Target, an RNase H type-1 domain-containing protein from Phytophthora (possibly a single domain of it): MRRAVAVVEKALATPWVLRTDGIVATPTRYLLFFDGGSRGNPGPGGSGAVIVALGSTVVDCRVCWVASMSYAAKKTTNNVAENMGLLTGLRACQQHKWGPVHVVGDSQVIIRQQKSRIPPKATHLKSLYWQSRRLADQVRILSWQHHLRAFNTAADSLANVAMDSKHSIQQDPNVFPSAKWKETLAKAANDLAHWRENNPDEAPSGAGADPV

Starting antibody Fv: VH: EVQLQESGPSLVKPSQTLSLTCSVTGDSGSIVRWSWIRKFPGNKLEYMGYILLKEIPSYHPSLKSRISITRDTSKNQYYLQLNSVTTEDTATYYCARGRGQYWGQGTSVTVSS VL: DIVLTQSPATLSVTPGDSVSLSCRASQSVDSALHWYQQKSHESPRLLIKYASTRVSGIPSRFSGSGSGTDFTLSINSVETEDFGMYFCQQIGAYTATFGGGTKLEIK

Co-folded model of the target and the binder:
């Protein structure tokens, strides 16, 4: 856990390198995809989060954050790991002042709990729920949506990479692009396209911007 | 209203490359995925692949070695290129919005000597 | 590849009959299944998305049900304009696939 925290804090400590290439000039809101899992359930866990900056037009979008977080604890369940993915994503949004946020996950339970503001009954999940709730209220959530697993693949991939490598990393993938982000970014583009196709009334800017 | 119109040759010789164009009108910029789908004689449909707004293509594995899907945003056009065709590529070819939300009218292509 | 098996291959009915068309997947696609209609000399038209959600403008006599591997398209009181081909499509795997189709024809 200390290595994971140090990597997160180092990534956040370098956010101010100015890059004009691939930056959304006027982001108006953000889209967070999250997931998590464990080997064995329970077992060693991992979580993933992907944050997309959304601008005024459909083309004006960019993945601005990826998180791949490893948890060595052998008691990690899928539910714990998924909650940690949400928490990791919301914490990044709060720290970078990214808001307001659409949230997407493939856990119907977590999405329902947050939408209804009804905490889980399990004691070990209540703390994660309240931490996420506080951050969500701070960043302002535009929506909570459940997507099928087939349409939440980038976050799933990040969770699996973390579990397999046992390493945690969070960063802007455009500041230091590497071969390992290429496949994740392709999956994120597909997940984003699916979200846009299922949210045609979500307001890109401009008069007459009705979805077809 | 979004309109999709396929165009290209109706006859192609075996071993040649099939090139088709999808021309799009009426799109206000909200479409993020464009697909190519074909229908064989006997009513079998095959999803060939798509291209995303960020020009990221994805292809059916059986076609991967000989298919290319590209776009030209300045012309609002999407292209299918299928190399080394055989008579088994005879089909009606459609472009579609998304994975099939809306289909063009289709263009019939025969592969024959 | 996920194989979709549609049955029956042909269904002959009289207008006014109610019918059910089946689509079975070789492995679970959750609810990621669409239904299309293709009439003679027309392009396919999306009827039902995500197993059960009717697309805007589609008559209420069309409905879809099922999840996992077994899916059904129902047409309550078939009308003359309903005759043609019906296809299911799964989008729950990396490669989308179609079923072989069911021909709905007049008896």
């Amino acid at each position: 856990m200390r290595r994971a925290v140090a990597v997160v804090e180092k990534a956040l400590a370098t956010p101010w390198v100015l890059r004009t290439d691939g930056i959304v000039a006027t982001p108006t809101r953000y889209l967070l995809f999250f997931d998590g899992g464990s080997r064995g359930n329970p077992g060693p866990g991992g979580s993933g989060a992907v944050i997309v900056a959304l601008g005024s037009t459909v083309v004006d979008c960019r993945v601005c954050w990826v998180a791949s977080m490893s948890y060595a604890a052998k008691k990690t369940t899928n539910n714990v790991a998924e909650n940690m993915g949400l928490l990791t994503g919301l914490r990044a949004c709060q720290q970078h002042k990214w808001g307001p946020v659409h949230v997407v996950g493939d856990s119907q339970v977590i999405i329902r709990q947050q939408k209804s503001r009804i905490p889980p009954k399990a004691t070990h999940l209540k703390s994660l729920y309240w931490q996420s709730r506080r951050l969500a209220d701070q960043v302002r959530i535009l929506s909570w949506q459940h997507h099928l697993r087939a349409f939440n693949t980038a976050a799933d991939s990040l969770a699996n990479v973390a579990m397999d490598s046992k390493h945690s990393i969070q960063q802007d993938p455009n500041v230091f692009p590497s071969a390992k982000w290429k496949e994740t970014l392709a999956k994120a583009a597909n997940d984003l396209a699916h979200w846009r196709e299922n949210n045609p009334d979500e307001a890109p800017s401009g008069a007459g911007a009705d979805p077809v | 209203e979004v309109q999709l119109q396929e165009s290209g040759p109706s006859l192609v010789k075996p071993s040649q490359t099939l090139s088709l164009t999808c021309s799009v009108t009426g799109d206000s910029g909200s479409i993020v995925r464009w697909s190519w789908i074909r229908k064989f004689p006997g009513n079998k449909l095959e999803y060939m692949g798509y291209i995303l707004l960020k020009e990221i293509p994805s292809y059916h594995p059986s076609l991967k070695s000989r298919i290319s899907i590209t776009r030209d945003t300045s012309k609002n056009q999407y292209y299918l290129q299928l190399n080394s065709v055989t008579t088994e590529d005879t089909a009606t070819y459609y472009c579609a919005r998304g994975r099939g939300q809306y289909w063009g009218q289709g263009t019939s292509v025969t592969v024959s000597s | 590849d996920i194989v979709l098996t549609q049955s029956p291959a042909t269904l002959s009915v009289t207008p006014g009959d109610s019918v059910s068309l089946s689509c079975r997947a070789s492995q679970s696609v959750d609810s990621a299944l669409h239904w299309y209609q293709q009439k003679s000399h027309e392009s396919p038209r999306l009827l039902i998305k995500y197993a059960s959600t009717r697309v805007s403008g589609i008559p209420s006599r069309f409905s879809g049900s099922g999840s996992g591997t077994d899916f059904t398209l129902s047409i309550n009181s078939v009308e003359t304009e309903d005759f043609g081909m019906y296809f299911c499509q799964q989008i729950g795997a990396y490669t989308a696939t179609f079923g072989g189709g069911t021909k709905l024809e007049i008896k």

The site centered on the target helix running from Ala186 to Asn198, flanked by the loop residues Val58, Val59, Leu148 and Phe151 and the strand residue Cys61. In the starting design, the first two heavy-chain complementarity-determining regions (CDRs) covered much of the helix and reached Val58, Val59 and Cys61, while the light chain met Leu148, Phe151 and Asn198.

All structures and effects on binding were computed, and none has been tested experimentally. Residues are numbered sequentially along each chain, without an antibody numbering scheme, and those with no chain named belong to the target. Each mutant was built on and compared with the incumbent, the best design up to that point.

When the binder took on light-chain G92S, its predicted engagement with the target was enhanced. The CDR-L3 serine only grazed Ala150, as the glycine had, but the pose shifted: light-chain Tyr94 came to rest against Asn190, and light-chain Asp30 left Leu148. The benefit may have been indirect, since serine restricts the backbone more than glycine and could have steadied the loop. This mutant became the incumbent.

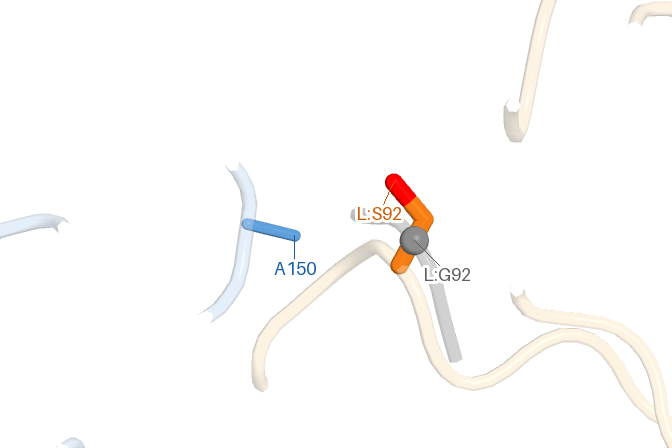
Light-chain G92S near target Ala150, with the old binder laid onto the new pose, the old residue in gray, the new one in orange and the target in blue. In every panel, a dashed line is a polar contact in that particular model; only those that persist from model to model count as bonds in the text.

The heavy-chain G29S+R33H mutant was modeled as engaging the target more strongly than the incumbent did. In CDR-H1, heavy-chain Gly29 had brushed Val58, whereas the serine packed against Val59. Heavy-chain Arg33 had formed a hydrogen bond to Asn190 and a salt bridge with Glu197. The histidine kept the former and replaced the latter with side-chain and backbone hydrogen bonds to Glu197, suggesting that a compact polar ring could serve here in place of a long cation.

The pose also moved. Heavy-chain Ile31 gained Leu192, heavy-chain Gln101 hydrogen-bonded to the Glu197 backbone, heavy-chain Val32 lost Ala193, and heavy-chain Leu53 traded Val58 and Val59 for Leu18. Both mutations were carried forward, although their separate contributions were unknown.

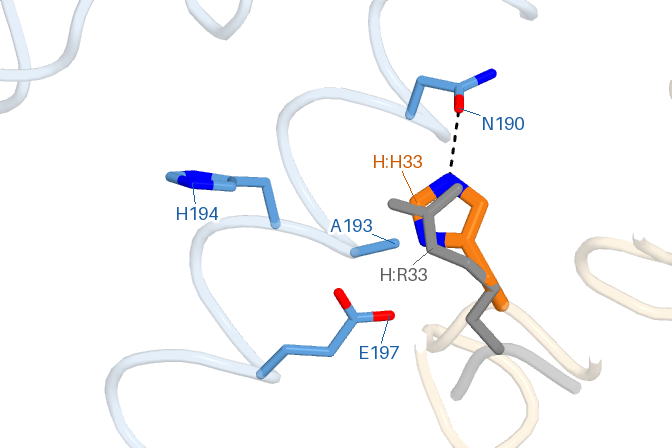
Heavy-chain R33H with target Asn190, Ala193, His194 and Glu197.

Heavy-chain L53G was introduced next, with essentially no change in computed binding. The CDR-H2 leucine had lain against Trp16 and Leu18, and glycine made no persistent contact. That hydrophobic packing apparently contributed little on balance. The incumbent was retained.

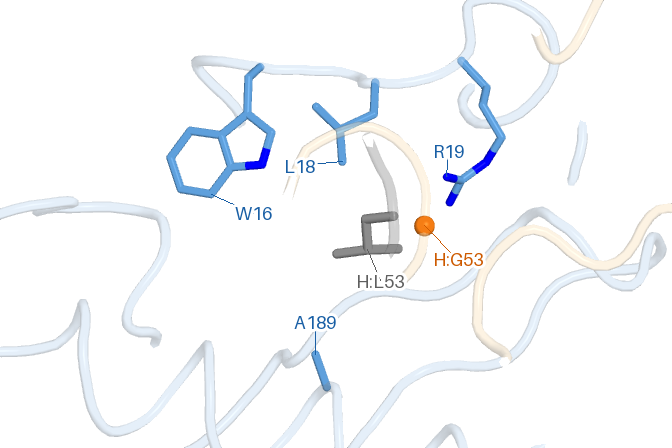
Heavy-chain L53G with target Trp16, Leu18, Arg19 and Ala189.

Incorporating heavy-chain L53T + light-chain S31N sharply reduced predicted affinity. The threonine gave up the leucine's packing on Trp16 and Leu18, the CDR-L1 asparagine lost the serine's marginal contact with Leu148, and neither found a stable partner. The binder shifted, separating light-chain Ala32 from Phe151. That loss may have mattered, but this mutant alone could not show which mutation was responsible, and it was discarded.

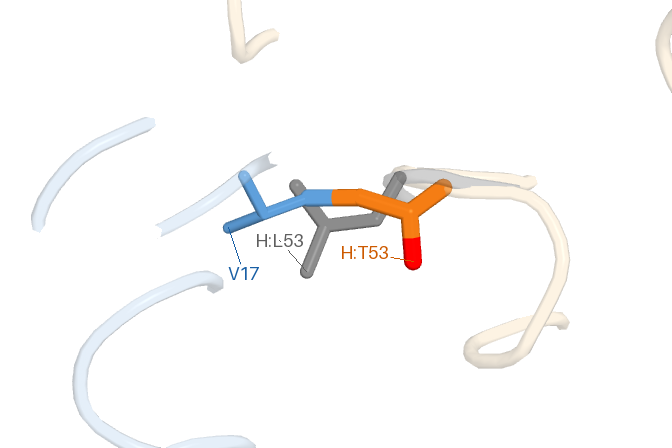
Heavy-chain L53T near target Val17, with the old binder laid onto the new pose.

The light-chain A32V+Y94T mutant appeared in the models to bind far less strongly than the incumbent. Light-chain Ala32 in CDR-L1 had packed against Phe151, and light-chain Tyr94 in CDR-L3 against Asn190. The mutations enlarged the first side chain and removed the aromatic ring of the second. No reliable pose emerged, so the new contacts could not be assessed, and the pair was dropped.

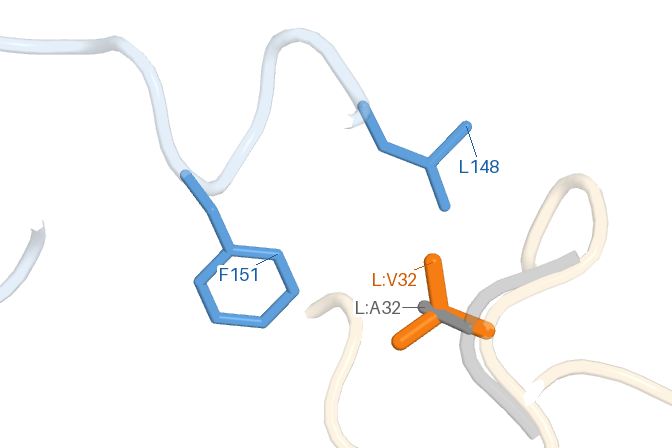
Light-chain A32V with target Leu148 and Phe151.

With heavy-chain I31M + light-chain I91F, engagement was expected to be severely impaired. Heavy-chain Ile31 had contacted Cys61, Leu192 and Arg196; methionine kept Cys61 and Leu192 but exchanged Arg196 for Trp16. In CDR-L3, phenylalanine packed on Phe151 as the isoleucine had. In the altered pose, heavy-chain His33 gained Ala193, while heavy-chain Leu53 lost Leu18 and light-chain Ala32 lost Phe151. Both replacements were hydrophobic, so shape was a plausible problem at one or both positions. Neither was kept.

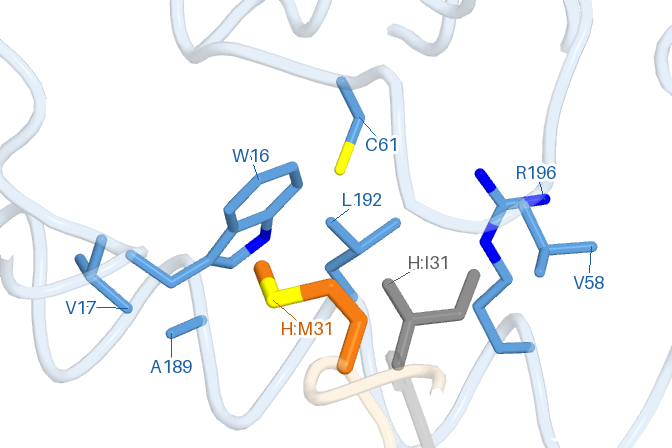
Heavy-chain I31M with target Trp16, Val58, Cys61, Leu192, Arg196 and neighboring residues.

The heavy-chain S29T mutant was predicted to engage the target about as strongly as the incumbent did. Threonine touched Val59 more lightly than serine had, while heavy-chain His33 gained packing on Ala193 and heavy-chain Arg99 a hydrogen bond to Asn190. The extra methyl group seemed to be tolerated without net benefit, and serine stayed.

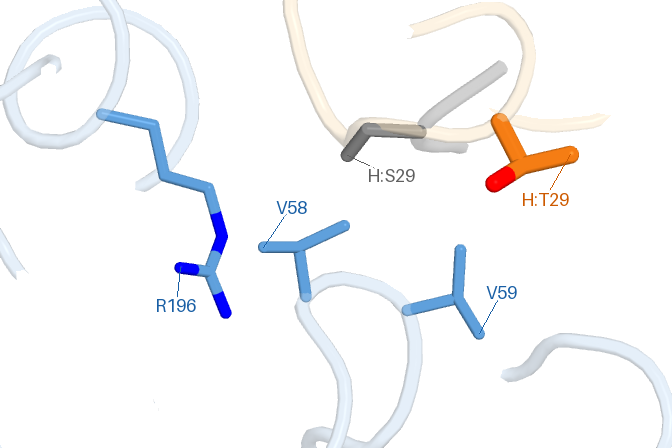
Heavy-chain S29T with target Val58, Val59 and Arg196.

The combination heavy-chain E55P + light-chain Y50V produced a steep decline in computed binding. Heavy-chain Glu55 in CDR-H2 had only skimmed Trp16, and proline made no lasting contact. Light-chain Tyr50 in CDR-L2 had packed against Phe151, His194 and Asn198 and hydrogen-bonded to the latter two, whereas valine merely grazed Leu148. As the pose shifted, heavy-chain His33 gained Ala193, light-chain Ser31 settled on Leu148, and heavy-chain Leu53 lost Leu18. Removal of the tyrosine's ring and hydroxyl was the likelier cause, although proline could also have distorted its loop. The incumbent stood.

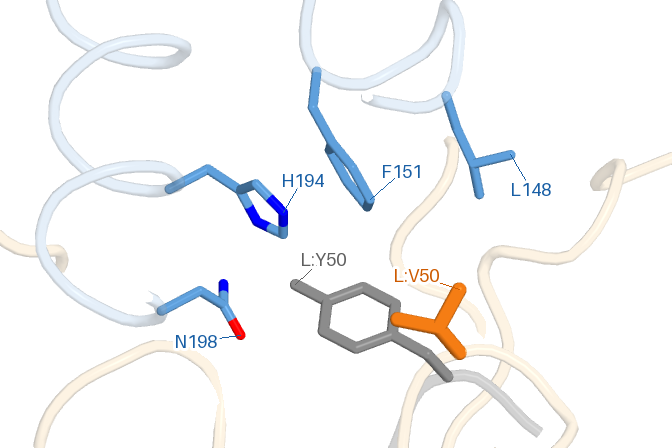
Light-chain Y50V with target Leu148, Phe151, His194 and Asn198.

Incorporating heavy-chain L53T alone raised predicted affinity. Threonine relinquished the leucine's contacts with Trp16 and Leu18 and made only glancing contact with Arg19. The contacts did not explain the gain, particularly as glycine had shed the same packing with no effect. The result did suggest that the earlier decline with this mutation arose from light-chain S31N or from the pairing. This mutant became the incumbent.

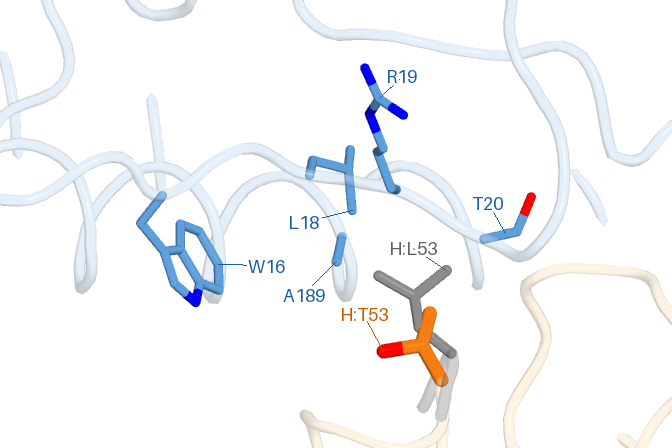
Heavy-chain L53T with target Trp16, Leu18, Arg19, Thr20 and Ala189.

By itself, light-chain A32V seemed to leave modeled binding much weaker than the incumbent's. Alanine had sat against Phe151, but valine packed on Leu148 instead, and light-chain Tyr50 lost Phe151 as well. The branched side chain was probably too bulky for the close fit around that ring. This mutation could thus have sufficed for the earlier decline of light-chain A32V+Y94T, and it was not adopted.

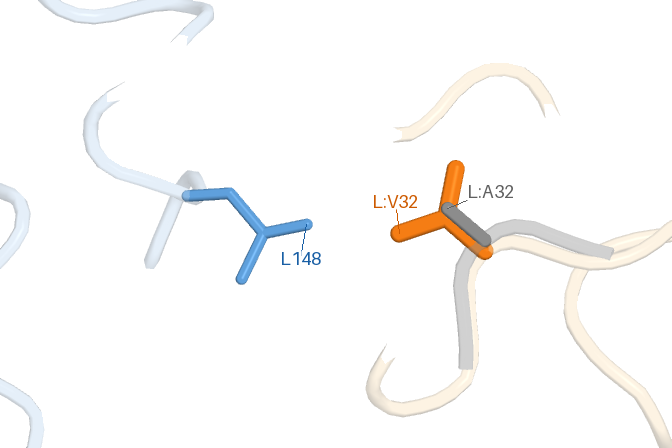
Light-chain A32V near target Leu148, with the old binder laid onto the new pose.

When the binder took on light-chain L33F, its predicted engagement was preserved. Neither leucine nor phenylalanine at this CDR-L1 position made sustained contact with the target, which probably explained why added bulk was tolerated so close to light-chain Ala32. Leucine was retained.

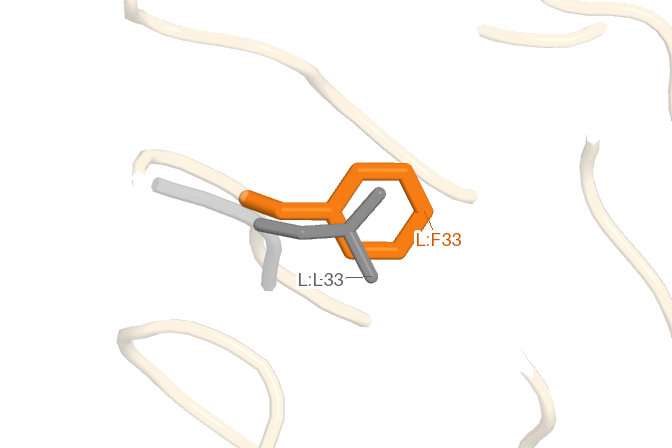
Light-chain L33F, with no target residue close enough to be drawn.

The light-chain S92D mutant was computed to engage the target far less strongly than the incumbent did. Serine had lain at the edge of contact with Ala150, and with aspartate the complex could not be modeled with confidence. Since both glycine and serine had been accommodated, the larger size or negative charge may have been unsuitable here. Serine remained in place.

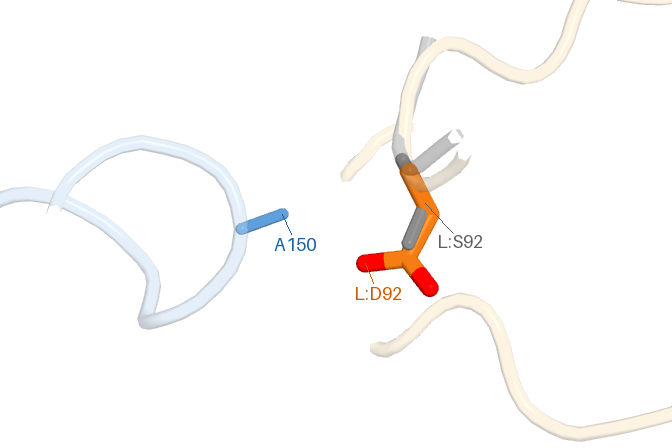
Light-chain S92D near target Ala150, with the mutant laid onto the earlier design's pose.

Light-chain Y94W was then introduced, and predicted binding declined. Tyrosine had packed against Asn190, whereas tryptophan held no consistent contact. Heavy-chain Asp27 gained packing on Val58, evidently without compensating. The larger indole may not have fitted against the helix as the phenol ring did, and tyrosine was kept.

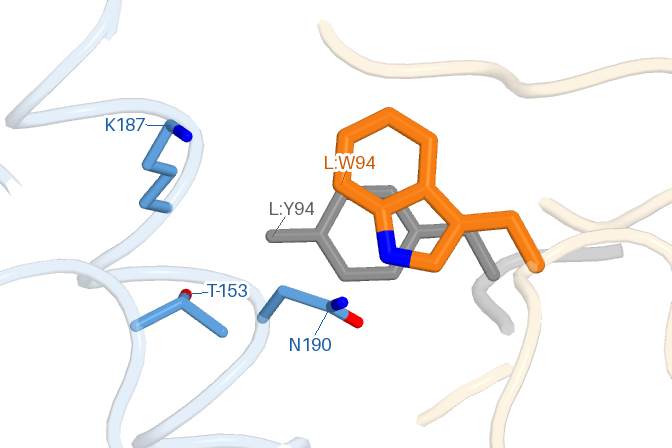
Light-chain Y94W with target Thr153, Lys187 and Asn190.

Incorporating heavy-chain Q101H + light-chain A32V greatly reduced expected affinity. Heavy-chain Gln101 in CDR-H3 had hydrogen-bonded to the Glu197 backbone, and light-chain Ala32 had packed on Phe151, but the mutant yielded no dependable pose for comparison. Because the valine had been strongly unfavorable alone, the effect of the histidine remained unresolved. The incumbent was unchanged.

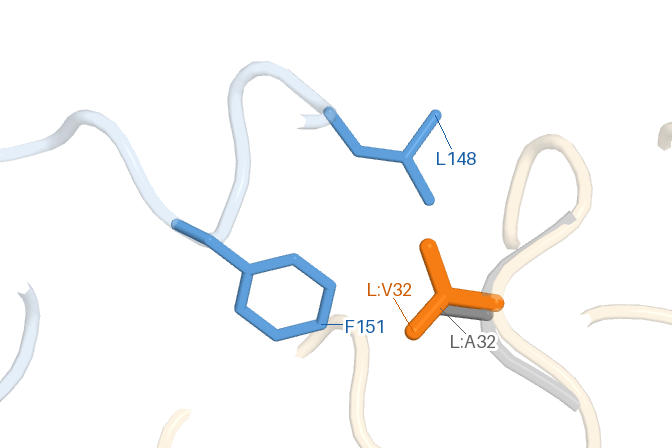
Light-chain A32V near target Leu148 and Phe151, with the mutant laid onto the earlier design's pose.

The best design overall carried heavy-chain G29S+R33H+L53T and light-chain G92S. It was predicted to bind far better than the starting design, with a confidently modeled interface.

Final design: VH: EVQLQESGPSLVKPSQTLSLTCSVTGDSSSIVHWSWIRKFPGNKLEYMGYILTKEIPSYHPSLKSRISITRDTSKNQYYLQLNSVTTEDTATYYCARGRGQYWGQGTSVTVSS VL: DIVLTQSPATLSVTPGDSVSLSCRASQSVDSALHWYQQKSHESPRLLIKYASTRVSGIPSRFSGSGSGTDFTLSINSVETEDFGMYFCQQISAYTATFGGGTKLEIK

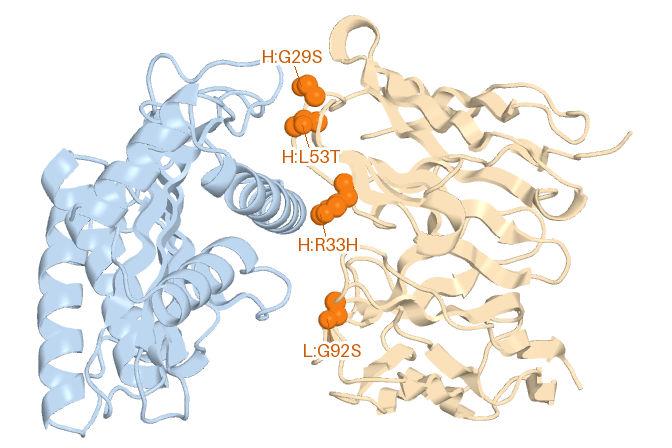
The whole final complex, with the target in pale blue, the binder in pale orange and the side chains that differ from the start as orange spheres.

Taken together, the predictions favored a binder that met the target helix with hydrogen-bonding side chains. Heavy-chain His33 linked Asn190 and Glu197, supported by heavy-chain Tyr50 at Asn190 and heavy-chain Gln101 at the Glu197 backbone. Heavy-chain Val32, heavy-chain Leu52 and light-chain Tyr94 added packing along the helix. Beside it, heavy-chain Ile31 placed a branched hydrophobic group against Thr20, Cys61 and Leu192, and the framework residue heavy-chain Thr73 hydrogen-bonded to Asp21. Around Phe151, the models favored a small light-chain Ala32, an aliphatic light-chain Ile91 and an aromatic light-chain Tyr50, which also reached His194 and hydrogen-bonded to Asn198.

At the margins, small hydroxyl-bearing residues were preferred: serine or threonine at heavy-chain 29, threonine at heavy-chain 53 and serine at light-chain 92. The predictions argued most clearly against valine at light-chain 32 and aspartate at light-chain 92, and less strongly against tryptophan at light-chain 94. Heavy-chain I31M and E55P and light-chain S31N, Y50V and I91F warranted caution, although each was seen only in a pair. Every mutant that lost packing on Phe151 was predicted to bind far more weakly, so the models favored keeping the fit around that ring intact.